Scientist: Which surface of this bacteriophage HNH endonuclease does the nanobody cover?

Target: MDYKSKRWLCLRDAILRRDGYRCREASRYGRNEMATTVHHVYPVDDFPGWQWCRWNLIAVSQQAHNSFHDRTTGKLTERGLAWQRRVIPPLDSPPPF

Starting nanobody: EVQLQASGGGLVQAGGSLRLSCAASRSISDFVAMGWYRQAPGKQRELVASITSVDVTYYPDSVKGRFAISRDNAENTVYLQMNSLKPEDTAVYYCNTKLPRRPRFWGQGTQVTVSS

Computed backbone of the complex, before any changes:
């Protein structure tokens, strides 16, 4: 994905607005943190066909976003995987692998 | 780098059941997702079931309610339970897997033949 593209920047802004500029991870703990980025619940490198799907995107703080990835392995952490349990792909969206 | 061995195919009467197994050469807890595909003569390979590392499953309408995918991390094996089999289910069945940020890996196929 080209994260500098107009298509992505428009989508990113739409997701931030949809989520009220509040970090959805922090909101789960009763905290009101500002969202500064957008996270792919199902990562683009593994699920490229879902990269533009709004249901796959959540607004998060940078701290929350960093907590979803293991810096050594690149894998999703348990916090990242927990979002995949909460976000179920729609029935008409077959997995892109 | 990853070897997948599919087994459990065979000849079965319509209305019968089969259980396919896909044994992996490494821990399946490392996989992002695993899937079962089938290819009938003269047709393209199609997805029939998939499961993610957090047990989110998918089935196309043609098999939904009849097929069930599951995984056993301790045995490094993914299963496909196929019930209420129809002649239209006759195909070679393949399993695949996805490692994080790696290309998909495919196993050898196993033949399933459903007689009327």
């Amino acid at each position: 994905m080209d994260y500098k593209s107009k298509r992505w920047l428009c989508l990113r802004d739409a997701i931030l607005r949809r989520d009220g500029y509040r970090c959805r991870e922090a909101s789960r703990y009763g905290r009101n943190e500002m969202a500064t980025t957008v996270h792919h619940v199902y990562p683009v490198d593994d699920f490229p066909g879902w990269q533009w799907c709004r249901w796959n995107l959540i607004a998060v703080s940078q701290q929350a976003h960093n907590s979803f990835h293991d810096r050594t392995t690149g894998k999703l952490t348990e916090r990242g995987l927990a979002w995949q349990r909460r976000v179920i792909p729609p029935l008409d969206s077959p997995p892109p692998f | 780098e990853v070897q997948l061995q599919a087994s459990g195919g065979g000849l079965v009467q319509a209305g019968g059941s089969l259980r396919l197994s896909c044994a992996a050469s490494r821990s399946i807890s490392d996989f992002v997702a695993m899937g079962w595909y089938r290819q009938a003569p003269g047709k393209q390979r199609e997805l029939v079931a998939s499961i993610t590392s957090v047990d989110v499953t998918y089935y196309p309408d043609s098999v939904k309610g009849r097929f069930a995918i599951s995984r056993d991390n301790a045995e490094n094996t993914v299963y496909l339970q196929m019930n209420s089999l129809k002649p239209e289910d006759t195909a070679v069945y393949y399993c695949n897997t996805k490692l994080p940020r790696r290309p998909r890996f495919w196993g050898q196929g196993t033949q399933v033949t459903v007689s009327s």

Colleague: It covers the target's loop from D45 to F47, K75, the helix bearing L81, Q84 and R85, and the proline-rich tail ending in F97. Numbering runs sequentially along each chain, without an antibody scheme. Structures and outcomes alike are computed, and no assay stands behind them.

Scientist: Each design mutates the incumbent, the best nanobody so far. Does S50->R with L99->M disrupt association?

Colleague: Yes, association is predicted to suffer. S50 in CDR2 rests against the target's F97, while L99 in CDR3 only brushes its D46. Arginine may crowd F97, but no reliable pose emerges to show that.

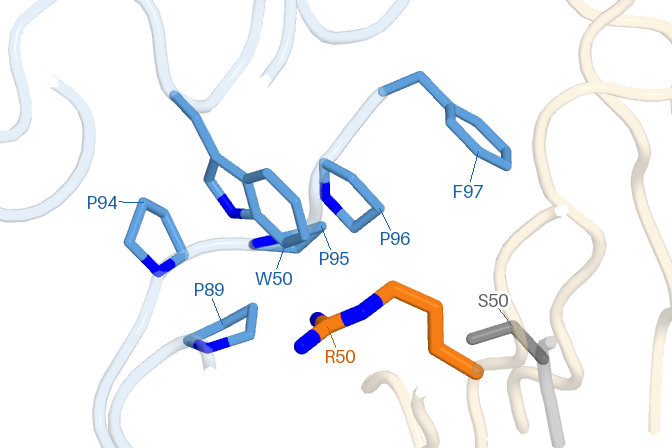
S50->R near the target's P94 to F97, with the old side chain gray, the new one orange and target residues blue. Dashes in these pictures mark polar contacts in a single prediction; a bond that most other predictions lack is treated as absent in the text.

Scientist: Evaluate M34->Y with Y58->W against the incumbent.

Colleague: It probably matches it. Position 34 in CDR1 loses a faint touch on the target's F97. Tryptophan in CDR2 keeps tyrosine's contact with the target's P94 and P95 and hydrogen-bonds to its L91 backbone, but lost CDR3 hydrogen bonds may offset that.

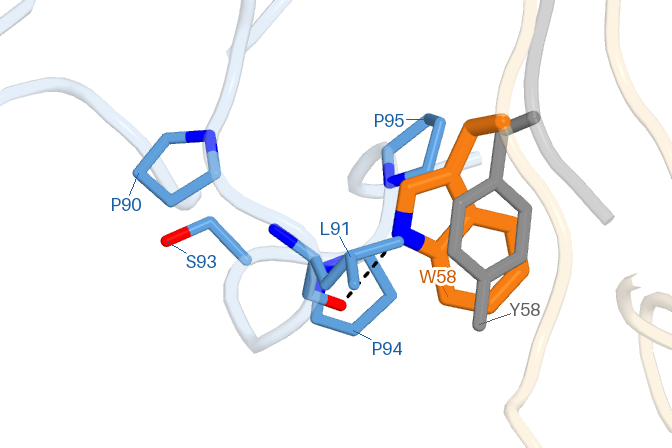
Y58->W near the target's L91, P94 and P95.

Scientist: I'm curious whether K98->L with R104->K holds the target more firmly.

Colleague: No, less firmly, by prediction, and the pose is uncertain. In CDR3, leucine cannot keep K98's salt bridge to the target's D46, and lysine may not reproduce R104's hydrogen bond to its F97 backbone.

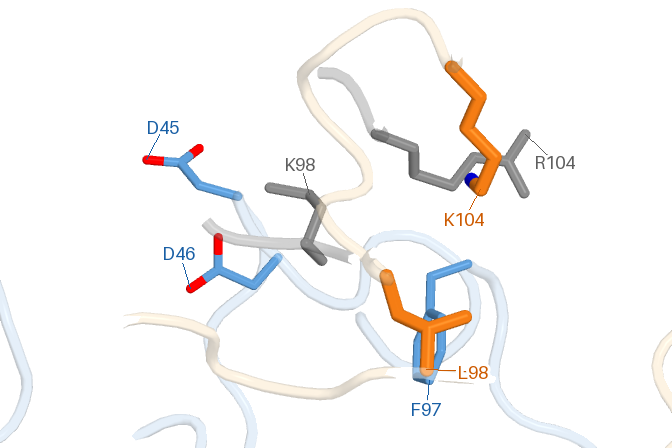
K98->L and R104->K overlaid on the earlier pose, near the target's D46 and F97.

Scientist: Does V54->D with Y58->S make the binder less effective?

Colleague: Yes, far less in the model, which cannot place it reliably. V54 in CDR2 lies against the target's L81, Q84 and R85. Putting a charge beside that leucine and removing the ring from the tail prolines could both hurt.

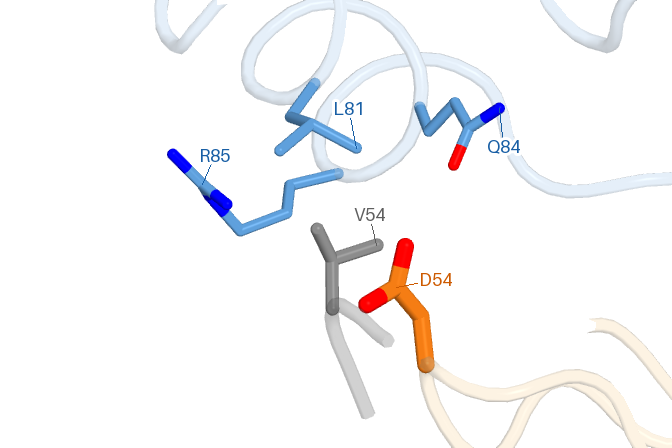
V54->D near the target's L81, Q84 and R85.

Scientist: Does D30->W with V54->F disrupt association?

Colleague: Yes, disruption is predicted, with no dependable pose. CDR1 gives up D30's salt bridge to the target's K75, and phenylalanine may be too bulky against the helix.

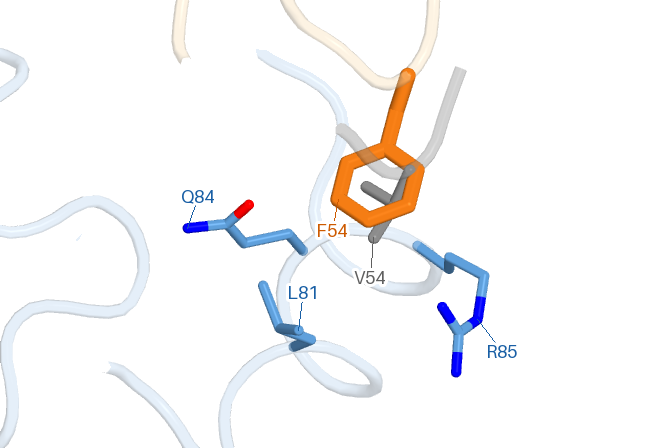
V54->F near the target's L81, Q84 and R85.

Scientist: How does V54->T with R104->Q compare?

Colleague: It probably outperforms the incumbent by far, and replaces it. Threonine, valine-sized but polar, stays against the target's Q84 and R85, while Q104 merely grazes its F97. The binder's T52, V56 and Y58 gain contact with the target's F47, P89 and P96 respectively. That suggests CDR2 seats better, though neither mutation can be credited alone.

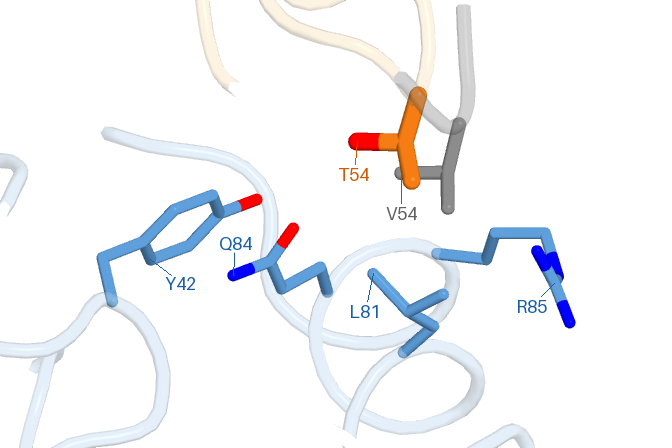
V54->T near the target's L81, Q84 and R85.

Scientist: Is the target held more firmly with K98->R and R101->G?

Colleague: No, about as firmly, the model suggests. R98 trades the salt bridge for a hydrogen bond to the target's D46 backbone and contact with its F97. Glycine loses the target's G74 but keeps the bond to D46, which needs only backbone at 101.

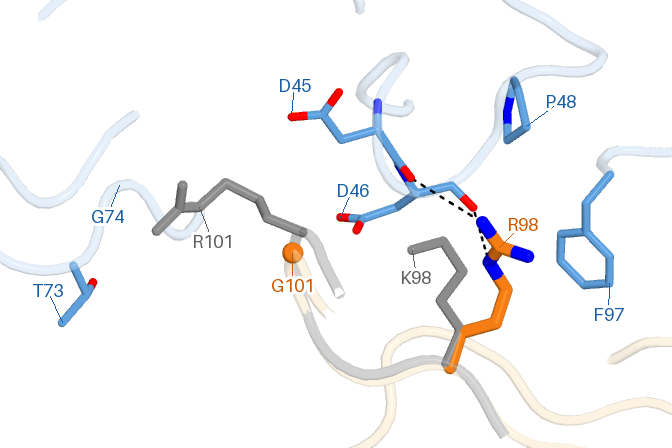
K98->R and R101->G near the target's D46, G74 and F97.

Scientist: Do A33->F and T52->L make it less effective?

Colleague: Yes, much less, as predicted. F33 in CDR1 touches the target's P95 as well as F97, and L52 still meets its F47. However, the binder's Y58 loses the target's P96, and K98 its bond to the target's D45 backbone. Extra bulk may shift the binder.

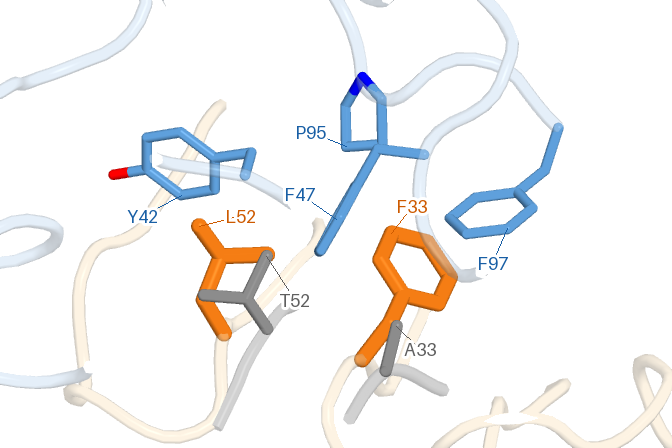
T52->L and A33->F near the target's F47, P95 and F97.

Scientist: Does V32->N with K98->H disrupt association?

Colleague: No, it is predicted to be essentially unaffected. Asparagine in CDR1 adds a hydrogen bond to valine's contact with the target's D46. Histidine lies against D46 and F97 without the salt bridge, and CDR3 lets go of the target's G74 and K75. Gains and losses may cancel.

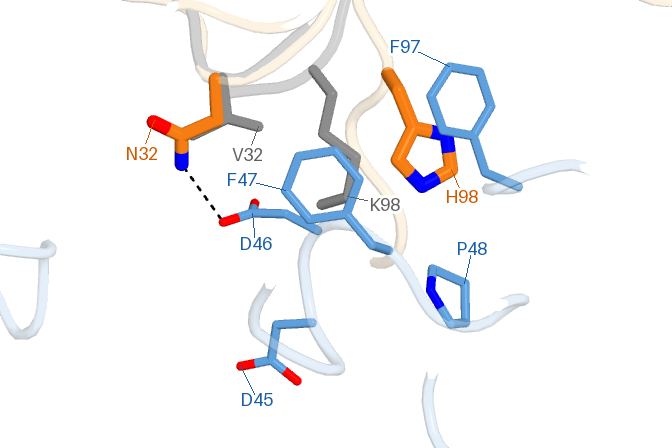
K98->H and V32->N near the target's D46 and F97.

Scientist: Evaluate S50->I with P100->D.

Colleague: It probably underperforms the incumbent. Isoleucine reaches the target's P96 as well as F97, but position 100 in CDR3 leaves the target's K75 and brings a negative charge near its D46, plausibly a poor exchange.

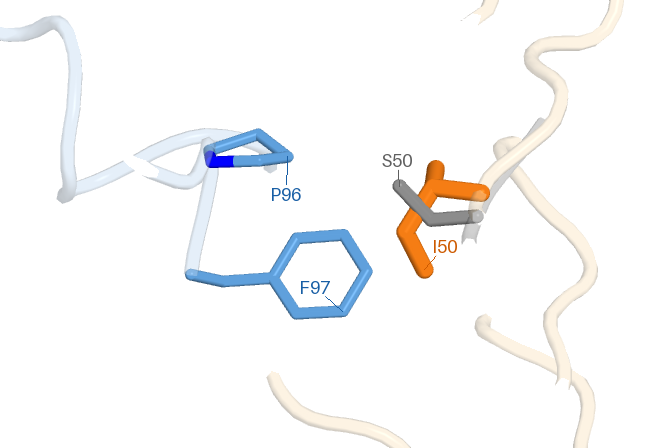
S50->I near the target's P96 and F97.

Scientist: Would T52->I with K98->R bind more firmly?

Colleague: No, less firmly, by prediction. Isoleucine spreads from the target's F47 to its Y42 and W50, but R98 meets only its F97, and the binder's T54 loses the target's R85. Since R98 was tolerated earlier, suspicion falls on the larger residue at 52.

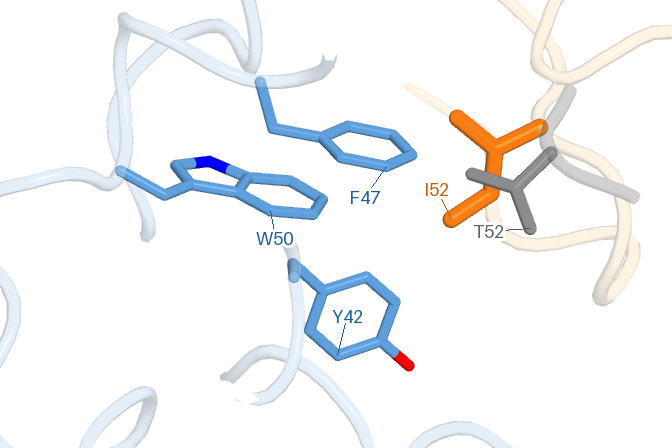
T52->I near the target's Y42, F47 and W50.

Scientist: Do S53->D and T54->R make it less effective?

Colleague: Yes, the predicted loss is large. Position 53 in CDR2 remains at the fringe of the target's helix. R54 forms a salt bridge with the target's E78 but sits near its positive R85, and repulsion may outweigh the gain.

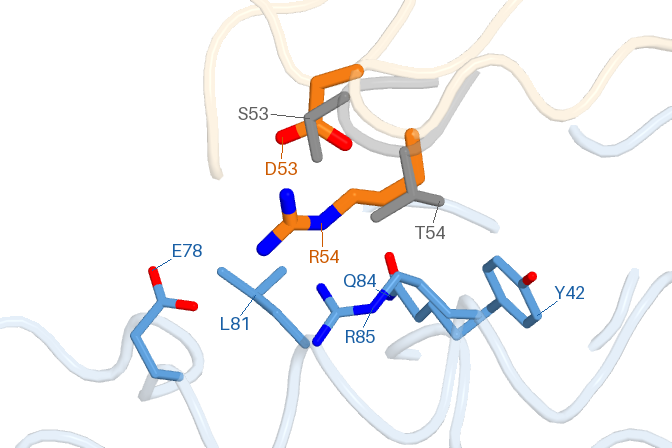
T54->R and S53->D near the target's E78, Q84 and R85.

Scientist: Does Y58->S with K98->T disrupt association?

Colleague: Yes, severely in the model, leaving no trustworthy pose. Serine has no ring to lay along the target's P94 to P96, and threonine lacks lysine's reach and charge toward its D46.

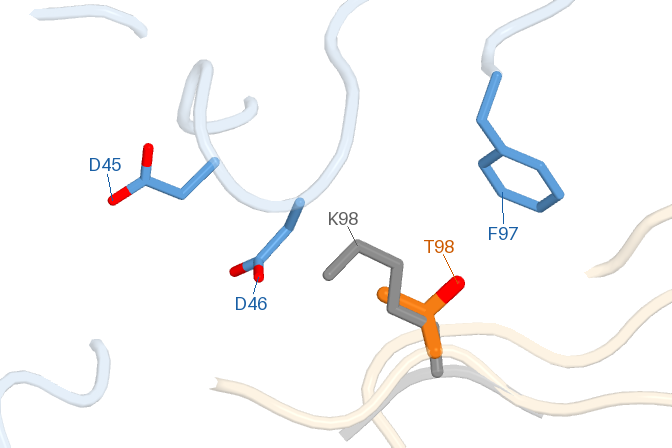
K98->T overlaid on the earlier pose, near the target's D45, D46 and F97.

Scientist: How does A33->P with R101->H compare?

Colleague: It probably falls far below the incumbent. Proline adds the target's D46 and F47 to alanine's contact with F97, but H101 loses the target's D46 and G74, and the binder's P100 leaves K75. Proline may distort CDR1, or histidine may displace CDR3.

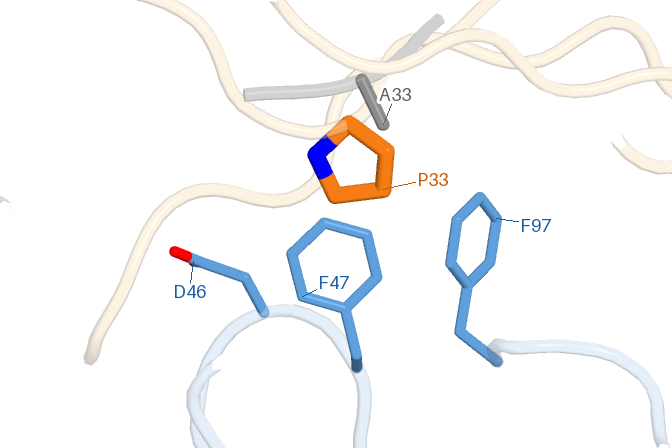
A33->P near the target's D46, F47 and F97.

Scientist: I wonder whether V56->T with K98->E binds more firmly.

Colleague: No, far less firmly, the model suggests, with no settled pose. Glutamate would face the target's acidic D45 and D46, inviting repulsion, while threonine adds polarity where V56 in CDR2 meets the target's P89.

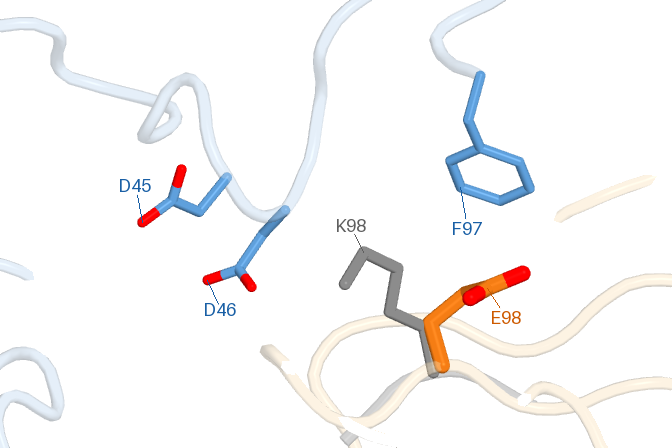
K98->E overlaid on the earlier pose, near the target's D45, D46 and F97.

Scientist: Do V32->Y and A33->S make it less effective?

Colleague: Yes, much less, by prediction. Tyrosine may not fit where valine meets the target's D46, and serine puts a hydroxyl by its F97 ring. The placement is too uncertain to confirm either idea.

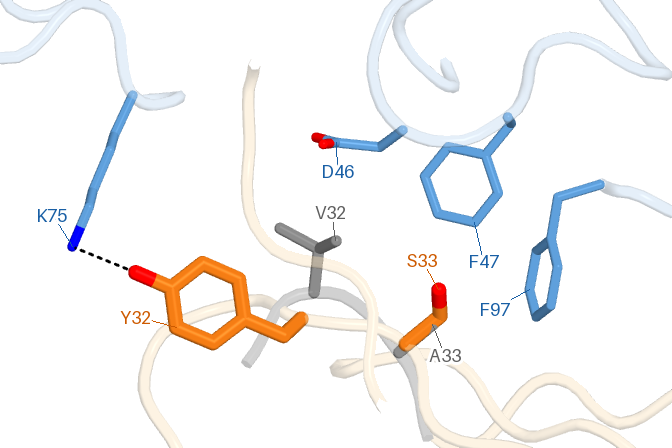
V32->Y and A33->S near the target's D46, F47 and F97.

Scientist: Does V32->N with S53->Y disrupt association?

Colleague: Yes, heavy disruption is predicted. N32 again hydrogen-bonds to the target's D46, and Y53 leans on its L81, while the binder's R101 loses D46 and G74. Those losses also occurred in the tolerated N32 design, so tyrosine's bulk is a suspect, though the contacts don't explain the drop.

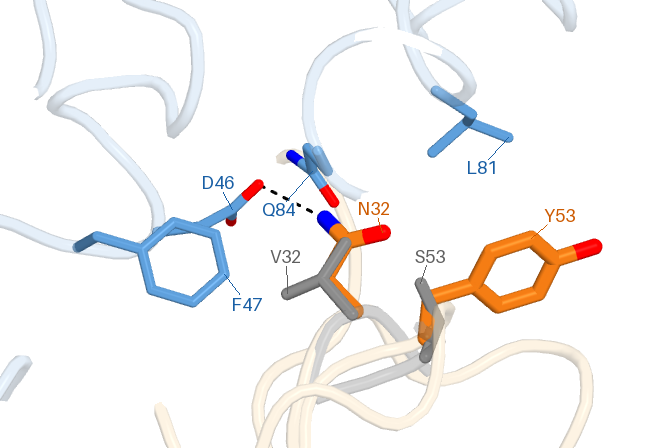
V32->N and S53->Y near the target's D46, L81 and Q84.

Scientist: Evaluate V32->K with Y58->W.

Colleague: It probably underperforms badly, and has no credible pose. Lysine might seem suited to the target's D46, yet may be too long here. W58 was tolerated along the prolines before, though in a different background, so blame remains uncertain.

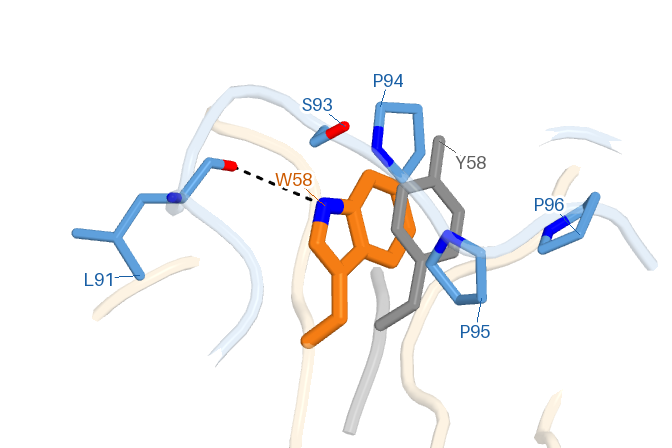
Y58->W near the target's P94, P95 and P96.

Scientist: Is the target held more firmly with D55->G and P103->L?

Colleague: Yes, more firmly, by prediction, so this becomes the incumbent. Neither position steadily touches the target, before or after. The binder's R102 gains a salt bridge to the target's D45, while K98 and R101 lose hydrogen bonds to that loop. Adding glycine to CDR2 and removing proline from CDR3 may let the loops resettle.

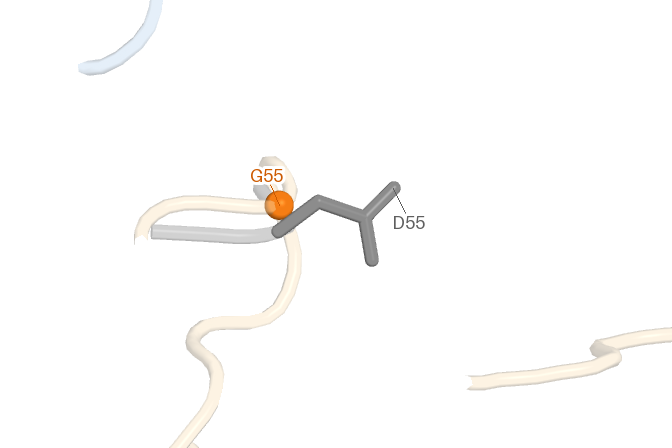
D55->G, with no target residue close enough to draw.

Scientist: Which design is best overall?

Colleague: That one, carrying V54->T, R104->Q, D55->G and P103->L. It is predicted to bind far better than the start, with a confidently modelled interface.

Final nanobody: EVQLQASGGGLVQAGGSLRLSCAASRSISDFVAMGWYRQAPGKQRELVASITSTGVTYYPDSVKGRFAISRDNAENTVYLQMNSLKPEDTAVYYCNTKLPRRLQFWGQGTQVTVSS

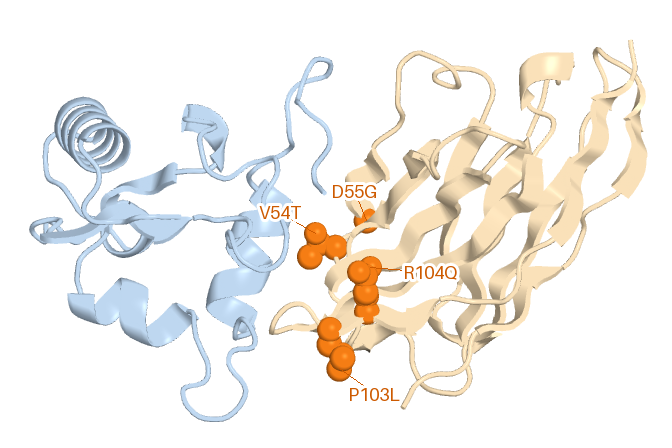
The final complex, with the target pale blue, the binder pale orange and side chains that differ from the start as orange spheres.

Scientist: What does this target want from a binder?

Colleague: The predictions favor compact side chains at binder positions 32, 33, 50 and 52, around the target's D46, F47 and F97, and threonine at 54 against its helix. Along the target's tail, they favor valine at 56 by P89 and an aromatic ring at 58 over P94 to P96. In CDR3, they favor proline at 100 against the target's K75, arginine at 102 paired with its D45, and lysine at 98, which ends up against its F97; arginine or histidine can be tolerated there.

They argue against acidic residues facing the target's D45 and D46, charge or bulk at binder position 54, and enlarging small residues just to add contacts. Because the mutations come in pairs, each single-position preference remains an inference.